Side-chain swaps in a minibinder against a universal stress protein

The target was a universal stress protein from Gammaproteobacteria.

Target sequence: MYQHILVAVDLSEDSEILVKKAATIAKLHNAKLSIIHVDVNFSDLYTGLIDVNMTSMQERVNDESHQALIQLAQSIDYPVTEELSGNGDLVQALEDAVEKYQIDLLVTGHHQDFWSKLMSSTRQVMNNVKVDMLVVPLDD

Starting binder sequence: SKEDIIAAFLSLPRRDRRRFIEEFIRSYLARFRAIRERGAEEGESEEEVQREIRRALDELEEIYFALRRAQ

Computed backbone of the complex, before any changes:
Amino acid sequence: MYQHILVAVDLSEDSEILVKKAATIAKLHNAKLSIIHVDVNFSDLYTGLIDVNMTSMQERVNDESHQALIQLAQSIDYPVTEELSGNGDLVQALEDAVEKYQIDLLVTGHHQDFWSKLMSSTRQVMNNVKVDMLVVPLDD
Amino acid sequence: SKEDIIAAFLSLPRRDRRRFIEEFIRSYLARFRAIRERGAEEGESEEEVQREIRRALDELEEIYFALRRAQ
Repeated sequence: MYQHILVAVDLSEDSEILVKKAATIAKLHNAKLSIIHVDVNFSDLYTGLIDVNMTSMQERVNDESHQALIQLAQSIDYPVTEELSGNGDLVQALEDAVEKYQIDLLVTGHHQDFWSKLMSSTRQVMNNVKVDMLVVPLDD
Repeated sequence: SKEDIIAAFLSLPRRDRRRFIEEFIRSYLARFRAIRERGAEEGESEEEVQREIRRALDELEEIYFALRRAQ
């Protein structure tokens, strides 16, 4: 049924639980499994600030996140096809990944802040791209 | 202090933690502006102002990564 499953993770302690659950589903369907993390983009927070270059910090944050994502993928007893890193707009990154990799199931965790943004953004994604979604309840 | 900031962050529900991080970063953006304004008022050289900003940026970065690791 599913061919390629994408898991959106925040790289917290709960991320492994989320990815392992998705890996079980992927194994049952003989599907590809990929994971994605989207960092805060520091430049989105600027309000008129001049001459402060946070590019180096942004790069270090993204690199550490990507390394954490690779380590998470290596901890899973199922092949991970793509370890996708981004920063900025979560909705845009998910839409781009769904289209580029032909994702047919998106797996996310349930936290109120993430859920609110995802649910508002899910209507936009569903208008443009068809993808099934699985929301996994996680402890706060 | 760094430890106080980490403790405050961890006391929040997960749903509030991203907002905390964003406001934490914004507080440093305001601090960078204040450093420039004080430097201009006190006649500091550009080098002195940039050193102060770099120290504050290093502090921001250190605390940011500490928050991420604690999560």

Every structure and binding outcome described here was predicted by computation rather than measured.

When Arg15→Gly/Glu22→Ile was modeled in the binder's second helix, the complex was stabilized. Arg15 had formed a salt bridge with target Asp140, whereas glycine only grazed the target. Ile22 kept the glutamate's contact with target Leu45 and added Val40, plausibly a better match for these nonpolar side chains. Both swaps entered the running best, although this step did not separate their effects.

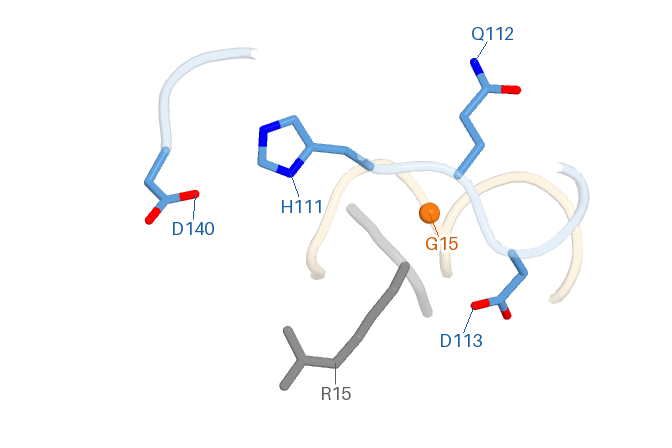
Arg15→Gly near target His111, Asp113 and Asp140, with the old side chain in gray, the new residue in orange and target residues in blue. These views use one predicted model apiece and draw its polar contacts as dashes; only those that persist from model to model count as bonds in the text.

The Arg14→Lys change seemed to do nothing for predicted binding and was set aside. Lysine kept the salt bridge to target Asp14 and the contact with His111, exchanging a hydrogen bond to Ser12 for contact with Asp140. Either positive side chain apparently served.

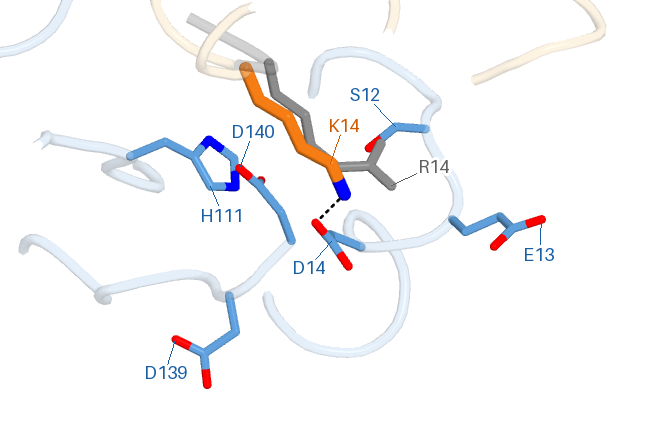
Arg14→Lys beside target Ser12, Asp14, His111 and Asp140.

For Leu29→Lys, the computed call was worse. Leucine had rested against target Leu45 and Tyr46, but lysine only brushed Asp44, Leu45 and Thr47, and binder Phe32 lost target Val52. A charged group probably suited this hydrophobic patch poorly, and leucine stayed.

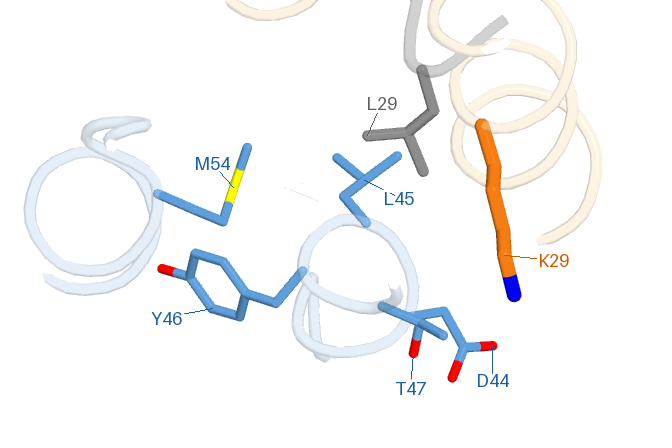
Leu29→Lys among target Asp44, Leu45, Tyr46 and Thr47.

The Arg36→Asn/Arg68→Asn variant was expected to bind less tightly than the running best. Arg36 had paired with target Asp51, while Arg68, in the third helix, had bridged to Asp39 and Glu64 and hydrogen-bonded to Ser65. Neither asparagine held a lasting contact, presumably being too short and lacking the charge. Both arginines stayed, their separate contributions unresolved.

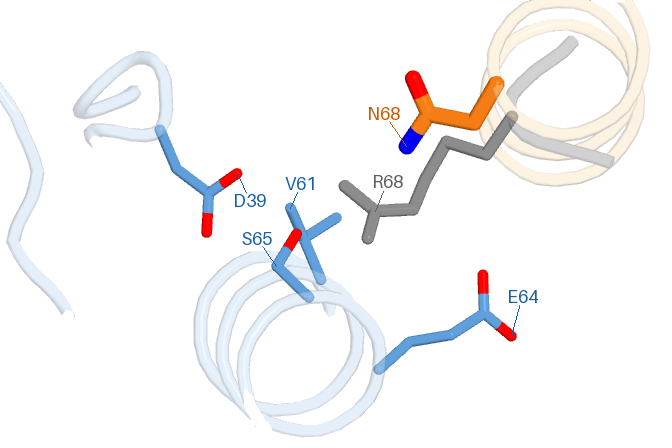
Arg68→Asn facing target Asp39, Glu64 and Ser65.

When Arg19→Glu/Ile25→Val was modeled, the complex was essentially unaffected, and neither swap was kept. Binder position 19 had no steady partner with either charge, and valine met target Phe42 and Leu45 as isoleucine had. The smaller branched side chain appeared sufficient there.

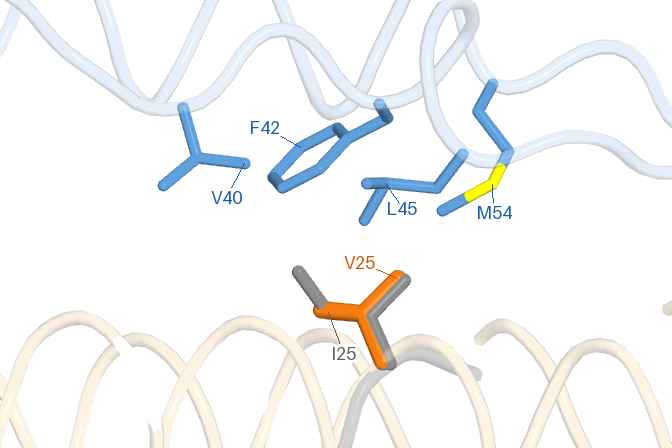
Ile25→Val against target Phe42 and Leu45.

The Arg14→Lys/Asp16→Arg change seemed to help predicted binding, and both swaps were carried forward. Binder Asp16 had sat close to the similarly negative target Asp113, and arginine turned that likely repulsion into a salt bridge. Lys14 again paired with target Asp14. Because the lysine swap alone had been neutral, the gain probably came from Arg16, and it occurred even though binder Arg18 lost its hold on target Val38, Asp39 and Val40.

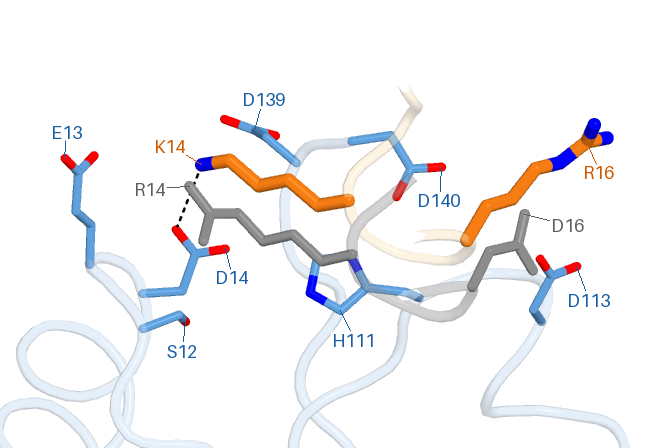
Arg14→Lys/Asp16→Arg with target Asp14, His111, Asp113 and Asp140.

For Ile22→Glu, which restored the starting residue, the predicted result was worse. Isoleucine had been touching target Leu45, and glutamate reached both Val40 and Leu45, so lost contact was not the explanation. More likely, a carboxylate paid a price for shedding water beside nonpolar groups. Ile22 remained, now supported by an isolated comparison.

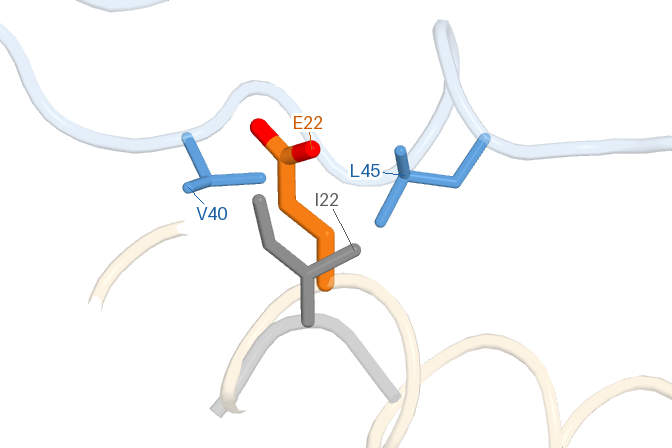
Ile22→Glu beside target Val40 and Leu45.

The Lys14→His/Gly15→His variant was predicted to bind less tightly than the running best and was dropped. His14 still met target His111 but lost Asp140 and the salt bridge to Asp14, while His15 leaned on target Asp113. Mostly uncharged histidine may have been a poor substitute in this acidic region, though added bulk at position 15 could also have mattered.

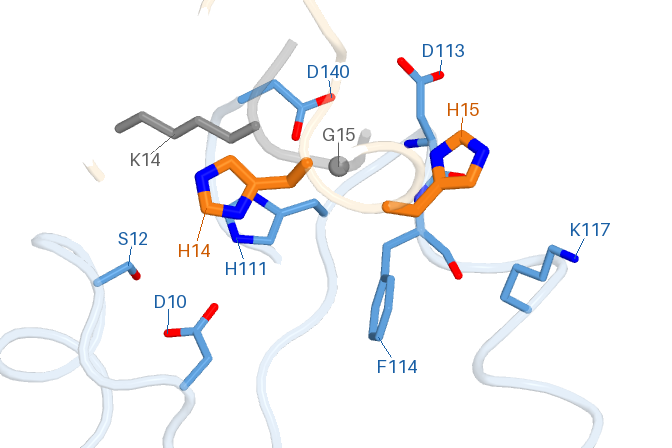
Lys14→His/Gly15→His near target His111, Asp113 and Asp140.

Modeling Leu57→Ile in the third helix stabilized the complex, giving a new running best. Leucine had touched target Met54, and isoleucine reached Met57 as well. Elsewhere, binder Ile25 gained packing and a backbone hydrogen bond with target Tyr46, while binder Ile22 and Leu29 lost target Leu45. Branching nearer the backbone may have fitted the methionines better.

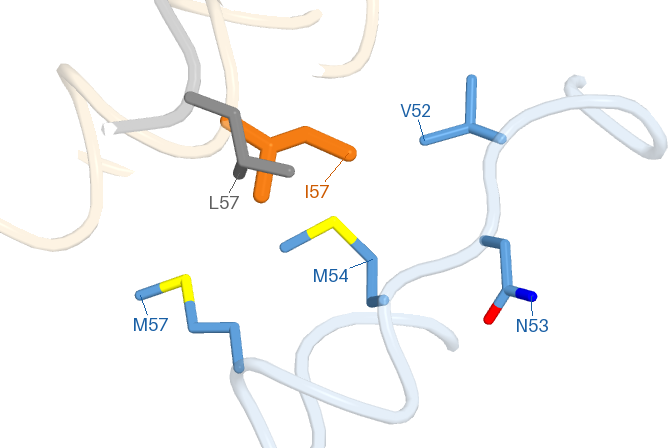
Leu57→Ile alongside target Met54 and Met57.

The Glu61→Arg/Gln71→Leu change seemed to hurt predicted binding greatly and was discarded. Arg61 still lay against target Met57 and Arg60, but the glutamate's salt bridge to Arg60 became a meeting of positive charges. At the binder's C-terminus, leucine touched target Ser12 as glutamine had. The charge reversal was the likelier cause, although it was not tested alone.

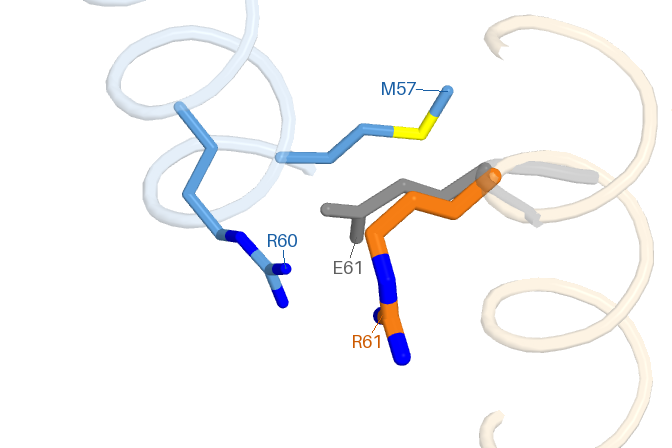
Glu61→Arg opposite target Met57 and Arg60.

For Tyr64→Met, the computed call was far worse, and tyrosine stayed. Both side chains contacted target Phe42, Met57 and Val61, so the partners alone did not explain the drop. A broad, rigid ring may have filled this site better than a flexible chain. Contacts also shifted elsewhere, with binder Ile25 losing target Tyr46.

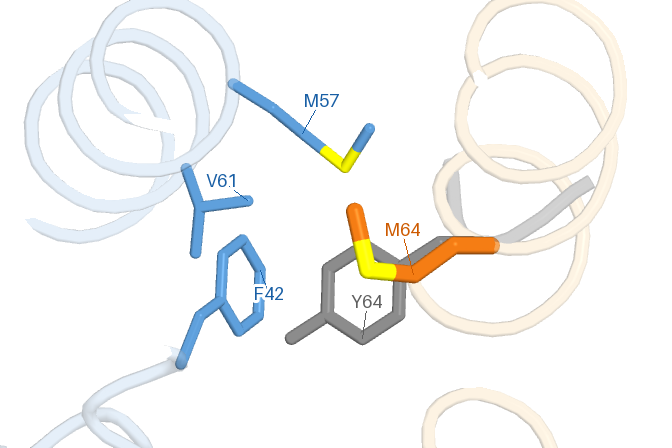
Tyr64→Met among target Phe42, Met57 and Val61.

The Arg16→Lys/Leu29→Val variant was expected to bind more weakly than the running best and was not retained. Arginine had lain against target Asp113, which lysine scarcely reached. Valine kept target Tyr46 and traded Leu49 for Leu45, while binder Ile25 and Phe32 both lost Tyr46. Shorter reach at either swapped position could have been responsible.

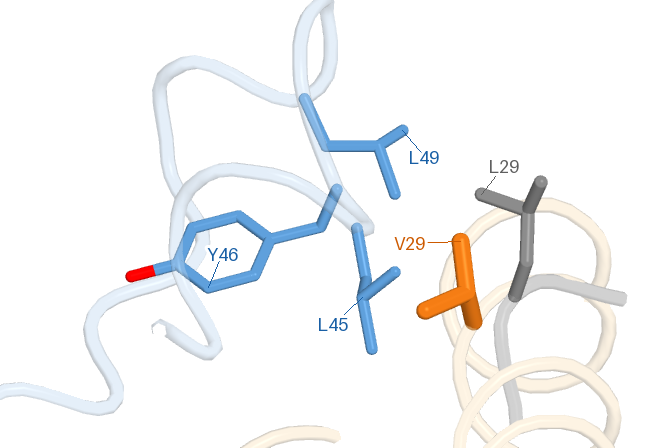
Leu29→Val near target Leu45, Tyr46 and Leu49.

When Leu10→Arg/Leu29→Phe was modeled, the complex was stabilized, and both swaps joined the running best. Position 10, in the binder's first helix, made no persistent target contact before or after. Phe29 settled against target Leu45 and Tyr46, where leucine had met Tyr46 and Leu49, and binder Arg33 took up Leu49. An aromatic ring plausibly covered this patch better, but an indirect contribution from Arg10 could not be excluded.

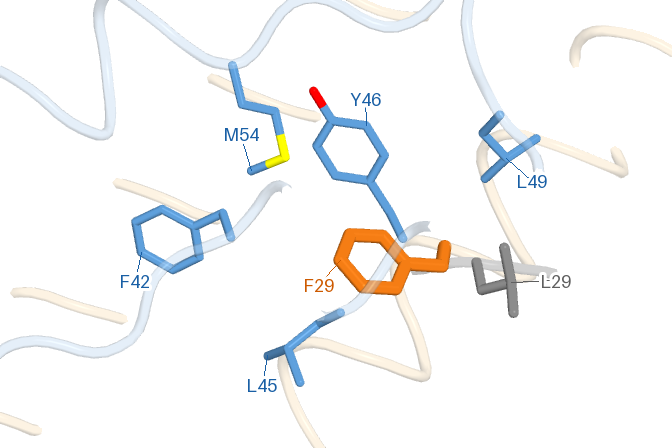
Leu29→Phe with target Phe42, Leu45, Tyr46 and Leu49.

The Arg33→Tyr/Glu61→Tyr change appeared to hurt the modeled complex severely and was rejected. Binder position 33 moved from target Leu49 to Ile50. Tyr61 kept target Met57 and Arg60 and added Val61, but could not form the salt bridge to Arg60. Both replacements of Glu61 thus accompanied large losses, suggesting that its charge mattered, though each came with another swap.

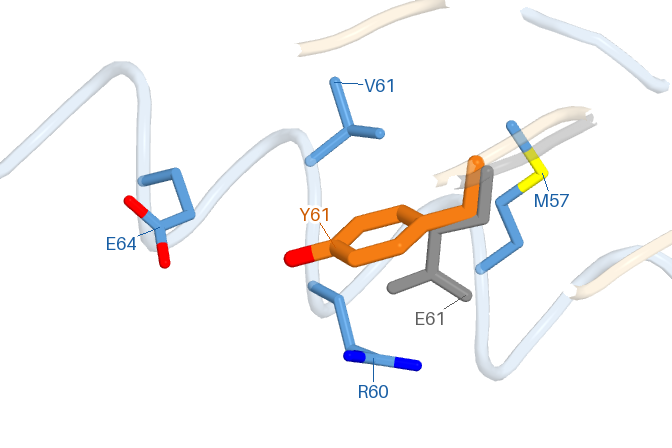
Glu61→Tyr beside target Met57, Arg60 and Val61.

For Glu3→Arg/Arg19→Gln, the prediction was no real difference, and the running best stood. Binder position 3 had no stable target contact in either form, and glutamine gave up only the arginine's glancing contact with target Phe114. Both positions were apparently peripheral.

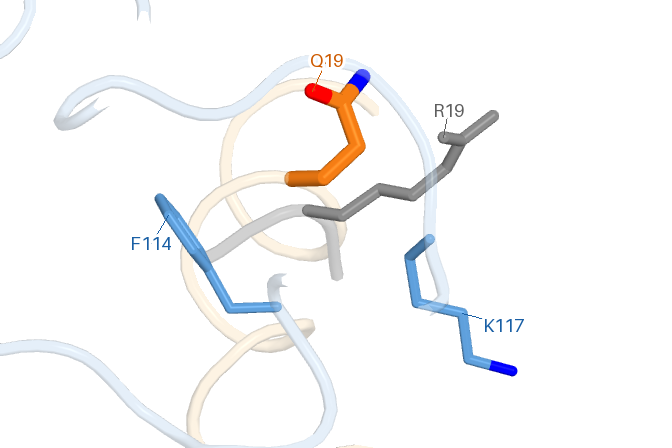
Arg19→Gln near target Phe114 and Lys117.

The Arg16→Met/Gln71→Val variant was predicted to bind less tightly than the running best and was left behind. Arg16 had formed a salt bridge with target Asp113 and rested on Phe114, whereas uncharged methionine merely skimmed both. Val71 kept target Ser12 but lost the hydrogen bond between its backbone and that of Glu13. The result fitted a preference for arginine at position 16, though either loss could have contributed.

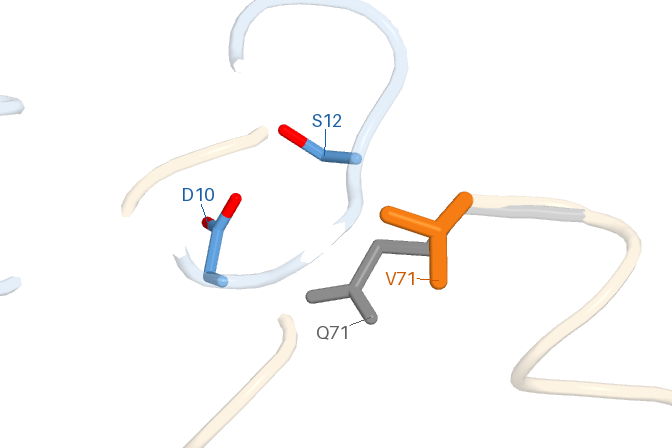
Gln71→Val next to target Asp10 and Ser12.

When Phe29→Trp was modeled, the complex was about as stable as before, so phenylalanine was kept. Tryptophan held target Tyr46 and exchanged Leu45 for Leu49, while binder Ile25 regained Tyr46 and binder Arg33 lost Leu49. The patch seemed to accommodate the larger ring without net benefit.

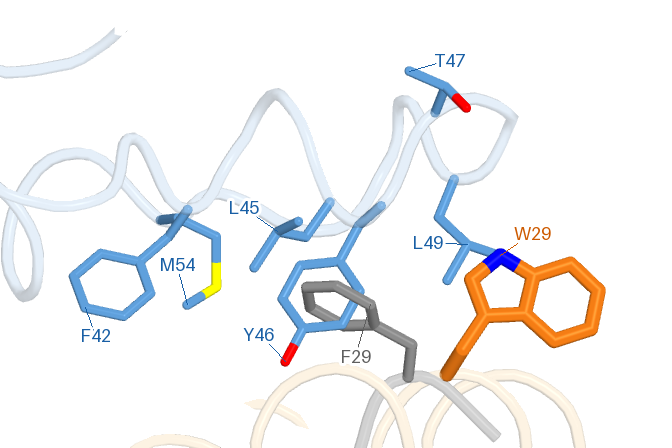
Phe29→Trp among target Leu45, Tyr46 and Leu49.

The best design overall carried Leu10→Arg/Arg14→Lys/Arg15→Gly/Asp16→Arg/Glu22→Ile/Leu29→Phe/Leu57→Ile. It was predicted to bind far better than the starting design, with a confidently modeled interface.

Final binder sequence: SKEDIIAAFRSLPKGRRRRFIIEFIRSYFARFRAIRERGAEEGESEEEVQREIRRAIDELEEIYFALRRAQ

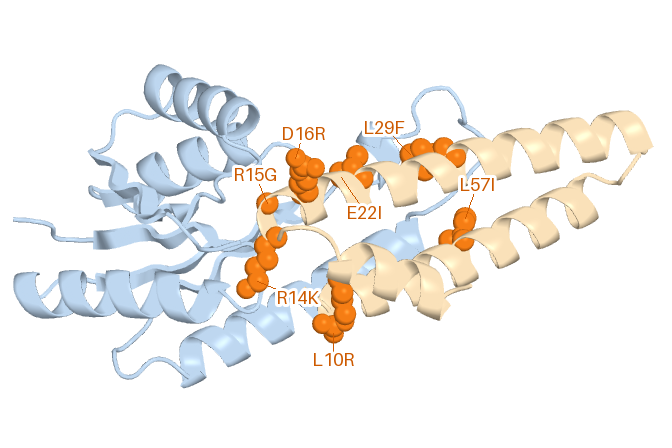
The final complex, with the target in pale blue, the binder in pale orange and side chains that differ from the start as orange spheres.

The predictions favored a hydrophobic binder face over target Val40, Phe42, Leu45, Tyr46, Met57 and Val61. On the binder, this meant isoleucine at 22 and 57, isoleucine or valine at 25, phenylalanine or tryptophan at 29, and especially tyrosine at 64. Around that face they favored complementary charges: lysine or arginine at 14 for target Asp14, Arg16 for target Asp113, Arg36 for target Asp51, Glu61 for target Arg60, and Arg68 for target Asp39 and Glu64. These charge preferences were inferred largely from paired swaps.

The predictions disfavored charged residues at binder positions 22 and 29, like charges facing target Arg60 or Asp113, and neutral replacements for salt-bridging side chains. Hydrophobicity alone did not appear sufficient, since methionine at 64 touched the same target residues as tyrosine yet was predicted to bind far more weakly.